Interviewer: The target is an MmcQ/YjbR family DNA-binding protein from Bacteroidales, and the site is a patch made mostly of strands and loops.

The target sequence is: MVIFTESLNIEEVRDYCLAKPFVTEDMPFGDGYVTFRIAGKIFCCLPLARGRIVQLKWNPDEFDDVVETYSYVCQAWHWHKRHMIQFDFDESPIPDSVVQMLIDRSYQYVKGRLTKRQKAELGL

The starting nanobody is: QVQLQESGGGLVQAGGSLRLSCAASGNTVSDYSNGWYRQAPGKEREFVAAIFIDGITKYADSVKGRFTISRDNAKNTVYLQMNSLKPEDTAVYYCASNMPEYWGQGTQVTVSS

The two are predicted to dock like this:
């Protein structure tokens, strides 16, 4: 018998984000939204009041590719068109490795766009 | 580079009204979420109101029913209409853009009893 591992839960996503270097957490709209940033730039948002959803900053040049590759990934609510993606754990099981890869890609994209000064301040 | 400039602050009697404006340059206000925050002396900056790209608004409980956030895309400007002002609304008010990642310099609002 093969036992399938469930997708990461929202708390595990939070922990995964916080384990990355230089990440801070805040609630910029009071309750209901938790954001994760590097040098003040957001890469991940958890809209807790809306469900089990992860929203990730994304390279807009790669938006069509990611939504085409993963049926459960779509444009994020509330945010700049094509600049944020989202997925919903209640819509589809998502392998842990895919969740972590998407988070990693978002983090690296935002880290790569930091200014020269911000990169120097972080030792990058 | 996004720049945000607040205006409309001042001194007002309790029960009065003010409208704050936030003129944006370097971006289009309809392409970003926009918000207002405030900071009273000796306190942490706190969330007041936001308007998201899809037009959904969110307010802090302390201002619901009294404050209204709006935007005018033609003027590239975000507004905070503040009615029924109370002394506890006294603070420096900051506009902010994009989750927020961009901040204005702030405008003082003082509500006298």
């Amino acid at each position: 018998m093969v036992i399938f591992t469930e997708s990461l839960n929202i708390e595990e996503v939070r922990d995964y984000c916080l384990a990355k270097p230089f990440v801070t957490e805040d609630m910029p709209f009071g309750d209901g939204y938790v954001t994760f940033r590097i040098a003040g730039k957001i890469f991940c948002c958890l809209p807790l009041a809306r469900g089990r959803i992860v929203q990730l900053k994304w390279n807009p040049d790669e938006f069509d590719d990611v939504v085409e590759t993963y049926s459960y990934v779509c444009q994020a609510w509330h945010w700049h068109k094509r600049h944020m993606i989202q997925f919903d754990f209640d819509e589809s099981p998502i392998p842990d490795s895919v969740v972590q890869m998407l988070i990693d890609r978002s983090y690296q994209y935002v880290k790569g766009r930091l200014t020269k000064r911000q990169k120097a301040e972080l030792g990058l | 580079q996004v720049q945000l400039q607040e205006s409309g602050g001042g001194l007002v009697q309790a029960g009065g009204s003010l409208r704050l404006s936030c003129a944006a340059s370097g971006n289009t206000v309809s392409d970003y979420s926009n918000g207002w925050y405030r900071q009273a002396p000796g306190k942490e900056r706190e969330f007041v109101a936001a308007i998201f790209i899809d037009g959904i608004t969110k307010y802090a409980d302390s201002v619901k029913g009294r404050f209204t956030i709006s935007r005018d895309n033609a003027k590239n400007t975000v507004y905070l209409q503040m009615n029924s002002l109370k002394p506890e609304d006294t603070a420096v008010y900051y506009c902010a853009s994009n989750m927020p990642e961009y901040w204005g310099q702030g405008t003082q609002v003082t509500v006298s009893s």

How do they meet?

Designer: The nanobody's CDR2 and framework gather around target Phe29, CDR1 and CDR2 meet the target's His78–Trp79–His80 loop, and CDR3 reaches target Arg37, Lys41, Ile42 and Lys57. All structures and outcomes here are computed, not measured, so real binding may differ.

Interviewer: What does Ser33Gly in CDR1 do?

Designer: Predicted affinity is about the same. Serine rests against target Trp79, whereas glycine makes no steady contact, suggesting that this packing contributes little. The starting design remains the parent, the best so far, on which each candidate is built.

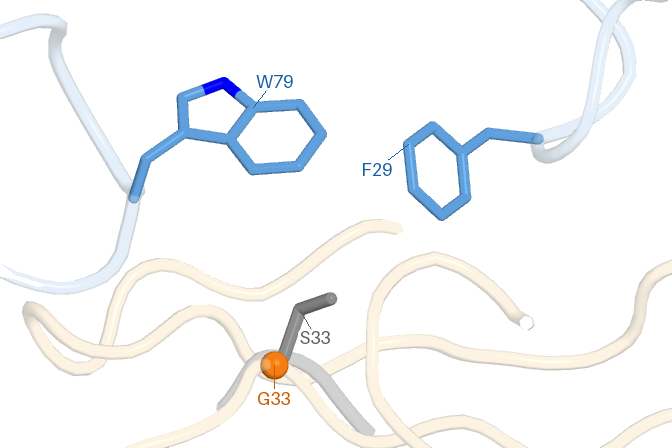
Ser33Gly, with the old side chain in gray, the new residue in orange, and target Phe29 and Trp79 in blue. Here and below, any dashes link polar atoms that lie close in one sampled model; a bond that most other predictions lack is treated as absent in the text.

Interviewer: And Ile53Asn in CDR2?

Designer: It is predicted to stabilize the complex and becomes the parent. Isoleucine lies against target His78, Trp79 and His80. Asparagine gives up His80 but adds a hydrogen bond to the Trp79 backbone. Its small amide probably suits the loop's exposed backbone, to which a hydrocarbon side chain cannot bond.

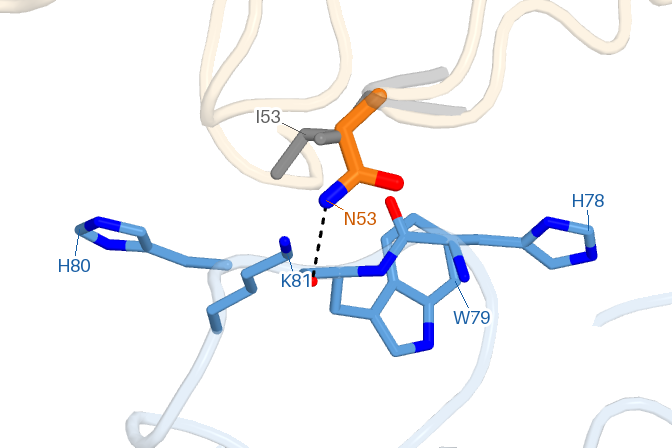
Ile53Asn beside target His78, Trp79, His80 and Lys81.

Interviewer: What about Glu101Asp in CDR3?

Designer: Predicted affinity decreases, so glutamate stays. It packs against target Lys41, hydrogen-bonds to the Ile42 backbone and forms a salt bridge with Lys57. Aspartate only grazes the target. It has the same charge but is one carbon shorter, so reach appears to matter.

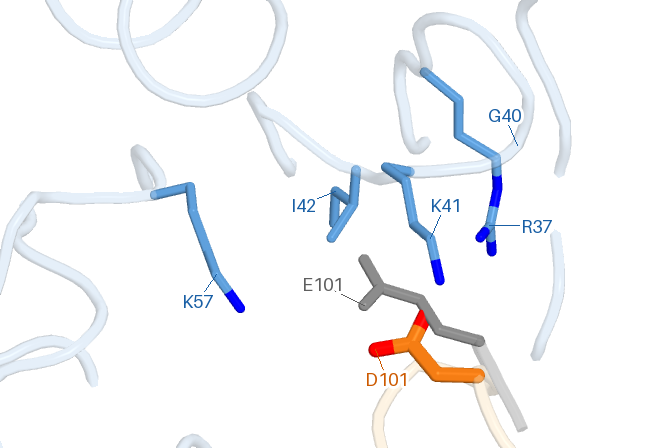
Glu101Asp with target Lys41, Ile42 and Lys57.

Interviewer: How does Pro100Arg fare, next door?

Designer: It is about as likely to bind as the parent, by the model, and is not kept. Proline's backbone hydrogen bond to target Arg37 gives way to a salt bridge with target Asp26 and packing against Pro28. Arginine also brings its positive charge close to Arg37, which may offset those gains.

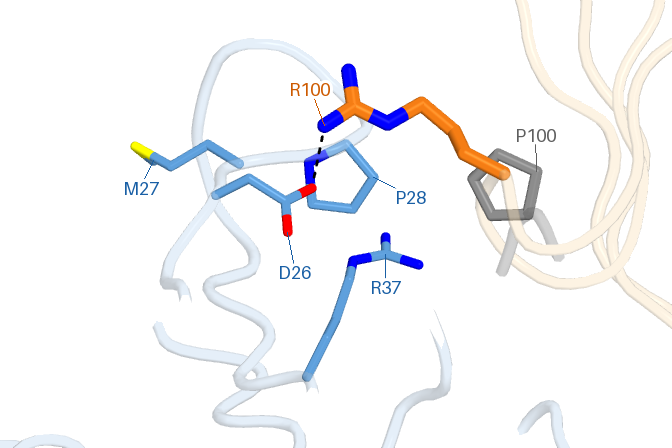
Pro100Arg among target Asp26, Pro28 and Arg37.

Interviewer: And Pro100Gly?

Designer: Predicted affinity increases, making this the parent. Glycine also loses the bond to target Arg37, while binder Met99 gains target Pro28 and loses Ile42 and Cys45. These contacts don't explain the gain. Perhaps glycine lets CDR3 relax without arginine's charge repulsion.

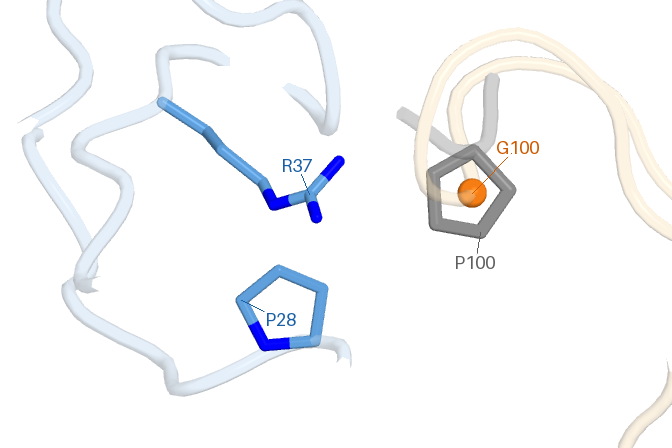
Pro100Gly near target Pro28 and Arg37.

Interviewer: What comes of Tyr32Asp + Asp54Thr + Ile56Leu, across CDR1 and CDR2?

Designer: This candidate is more likely to bind, by the model, and all three changes carry forward. Binder Thr54 retains aspartate's hydrogen bond to target His78 and adds packing, while Leu56 settles against the same ring, which isoleucine only brushed in the parent. Binder Asp32 largely gives up tyrosine's contact with target His80. A snugger fit around His78 may help, but no change can be credited alone.

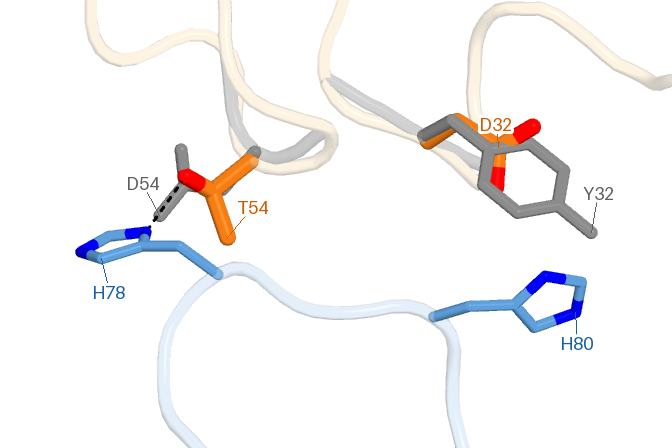
Asp54Thr and Tyr32Asp with target His78 and His80.

Interviewer: What does Asn53Leu do in this parent?

Designer: It is predicted to destabilize the complex greatly. Leucine still touches target His78 and Trp79, but cannot hydrogen-bond to the Trp79 backbone. As the two side chains are similar in size, the missing polar group is the likely cause.

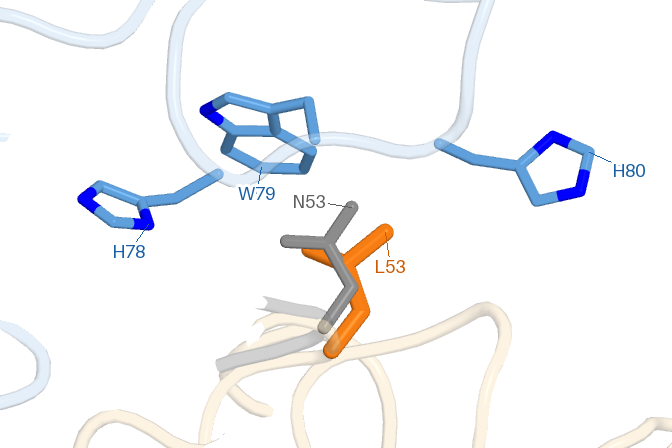
Asn53Leu beside target His78, Trp79 and His80.

Interviewer: How about Thr54Ile + Leu56Tyr + Tyr102Ile, in CDR2 and CDR3?

Designer: Predicted affinity decreases sharply. Both new CDR2 residues still meet target His78, but threonine's hydrogen bond is gone, and binder Ile102 loses tyrosine's faint contact with target Lys41. Binder Asp32 gains contacts, apparently without compensating. The lost bond could matter, though the changes aren't separated.

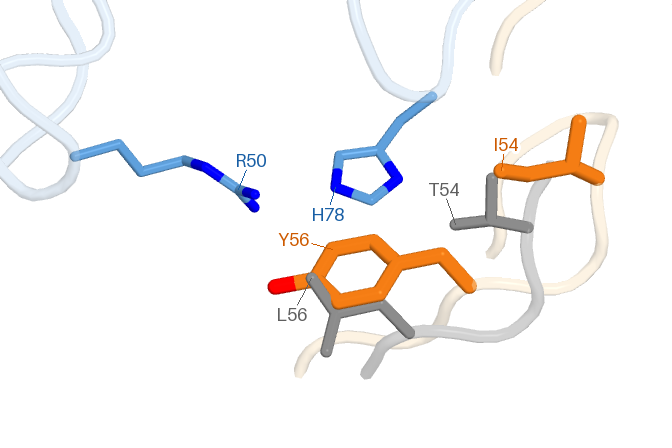
Leu56Tyr and Thr54Ile with target Arg50 and His78.

Interviewer: And Asp31Glu + Leu56Phe + Tyr102Phe, one in each CDR?

Designer: By the model, it is less likely to bind. Binder Glu31 adds a hydrogen bond to target His80, Phe56 keeps the packing on target His78, and Phe102 skims target Lys41 as tyrosine did. The contacts offer no clear reason for the decline.

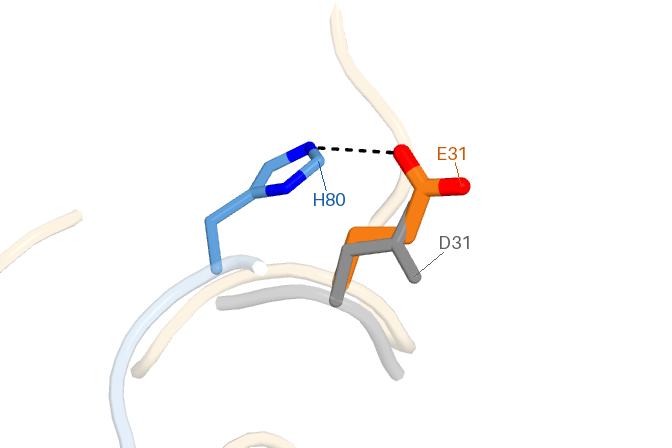
Asp31Glu next to target His80.

Interviewer: What happens with Ala50Gly + Phe52Leu + Lys58Tyr in CDR2?

Designer: Together they are predicted to destabilize the complex severely. All three parent residues lie against target Phe29. Glycine nearly loses that contact, and leucine keeps it without an aromatic ring. Tyrosine keeps it too and adds a hydrogen bond to target Tyr33. Thinner packing around Phe29 is a plausible cause, though no single change is isolated.

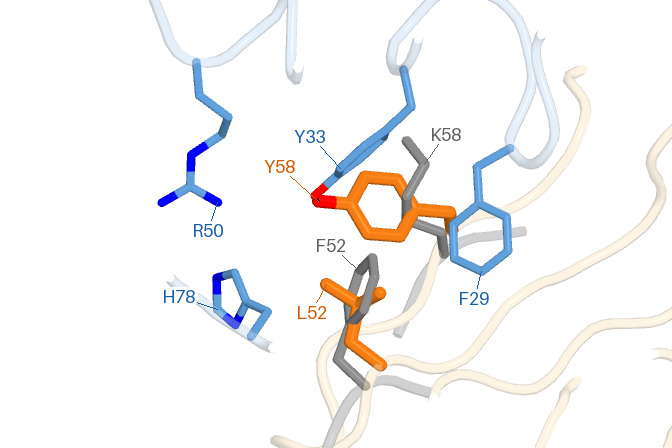
Phe52Leu and Lys58Tyr with target Phe29, Tyr33 and His78.

Interviewer: What about Asn53Glu?

Designer: Predicted affinity decreases steeply. Glutamate touches target His78 but loses both the packing and the backbone bond at Trp79, and binder Thr54 and Leu56 come away from His78. Polarity alone seems insufficient: glutamate is longer, charged and lacks asparagine's hydrogen-bond donor.

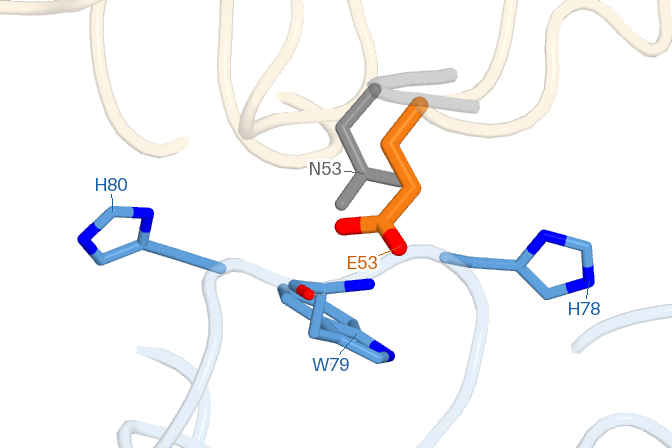
Asn53Glu near target His78, Trp79 and His80.

Interviewer: And Asn53Ile, restoring the starting residue?

Designer: That candidate is far less likely to bind, by the model. Isoleucine rests on target Trp79 and His80 without asparagine's bond to the Trp79 backbone. Leucine and glutamate lack it too, which strengthens the inference that this bond matters.

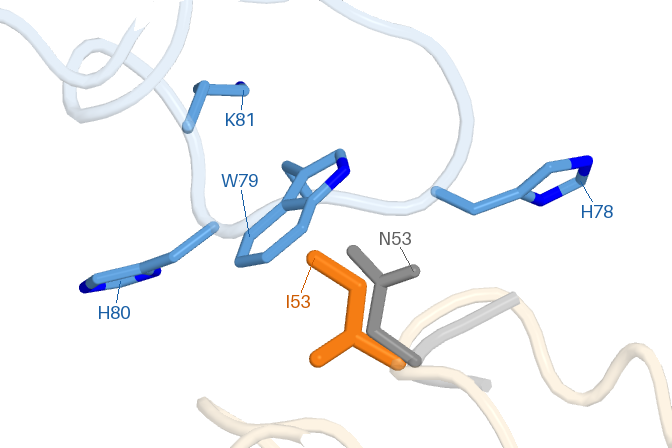
Asn53Ile with target His78, Trp79, His80 and Lys81.

Interviewer: How does Phe52Gly + Asn98Ser + Tyr102Ile fare, in CDR2 and CDR3?

Designer: It is predicted to destabilize the complex. Glycine removes the ring that meets target Phe29 and His78, and binder Asn53 loses its bond to target Trp79, although CDR1 gains contacts. Binder position 98 only grazes target Ile42 either way, and position 102 leaves target Lys41. The missing ring may contribute, but its share is unknown.

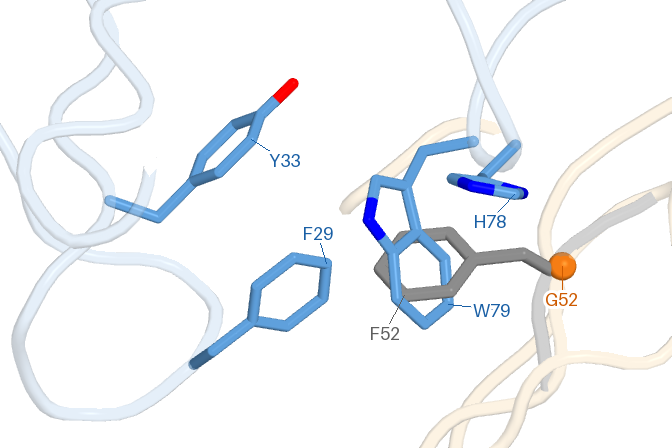
Phe52Gly among target Phe29, Tyr33, His78 and Trp79.

Interviewer: What does Tyr102Gln do alone?

Designer: Predicted affinity decreases. Both residues merely brush target Lys41, while target Tyr33 trades contact with binder Lys58 for Met99. That leaves the result unexplained, though tyrosine might support the shape of CDR3.

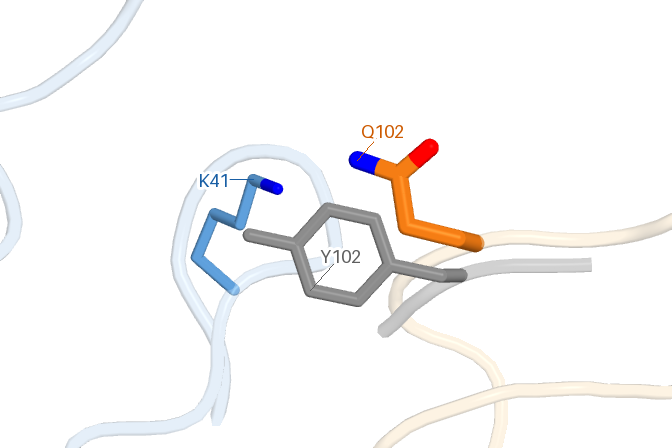
Tyr102Gln beside target Lys41.

Interviewer: And Asp31Ser + Asn53Gly + Lys58Asn, in CDR1 and CDR2?

Designer: The model finds it much less likely to bind and cannot place it reliably, so its contacts are unknown. In the parent, these residues meet the target's His78–His80 loop, Phe29 and Tyr33, so several supports may weaken at once.

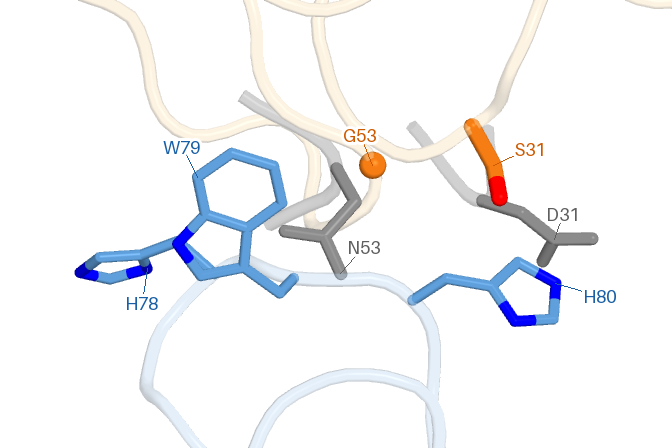
Asn53Gly and Asp31Ser with target His78, Trp79 and His80.

Interviewer: What about Asp31Ser + Glu101Trp + Tyr102Gln, in CDR1 and CDR3?

Designer: Predicted affinity decreases greatly, and no dependable arrangement of the complex emerges. In the parent, Asp31 touches target His80, Tyr102 skims target Lys41, and Glu101 pairs with target Lys57. Bulky, neutral tryptophan cannot make that salt bridge, but Tyr102Gln is unfavorable alone, so the cause may be shared.

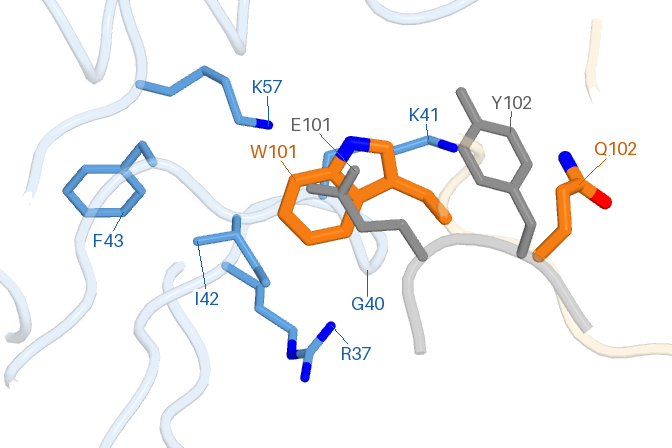
Glu101Trp and Tyr102Gln laid onto the parent's pose, with target Arg37, Lys41, Ile42 and Lys57.

Interviewer: Which design comes out best overall?

Designer: The one carrying Tyr32Asp + Ile53Asn + Asp54Thr + Ile56Leu + Pro100Gly. Its predicted affinity is far above that of the start, and its interface is modelled with confidence.

Its sequence is: QVQLQESGGGLVQAGGSLRLSCAASGNTVSDDSNGWYRQAPGKEREFVAAIFNTGLTKYADSVKGRFTISRDNAKNTVYLQMNSLKPEDTAVYYCASNMGEYWGQGTQVTVSS

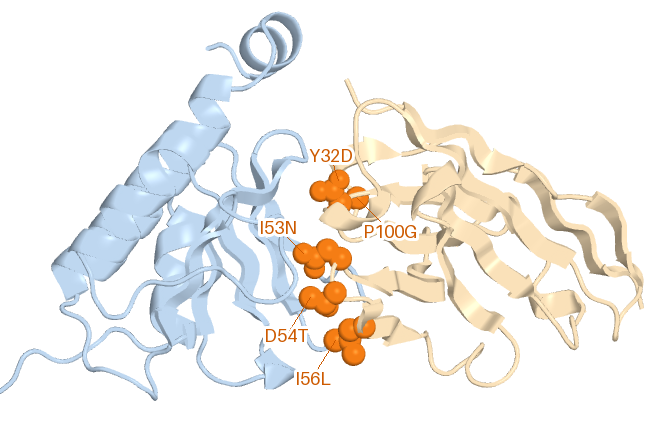
The final complex, with the target in pale blue, the binder in pale orange and the side chains that differ from the start as orange spheres.

Interviewer: So what does this target want from a binder?

Designer: At the target's His78–His80 loop, the predictions favor compact hydrogen-bonding side chains with packing alongside: binder Asn53 for the Trp79 backbone, and Thr54 and Leu56 for His78. Around target Phe29, they favor a close nonpolar surround, supplied by binder Phe47, Ala50, Phe52, Met99 and the long chain of Lys58, although the evidence there comes from contacts and combined changes. In CDR3, they favor glycine at 100, tyrosine at 102 and glutamate at 101, long enough to reach target Lys57 and the Ile42 backbone.

They argue against a hydrophobic or acidic residue at binder position 53, a shorter acid at 101 and, more tentatively, smaller residues at 50 and 52. An added hydrogen bond or salt bridge does not guarantee higher predicted affinity, so weigh it against what the change takes away.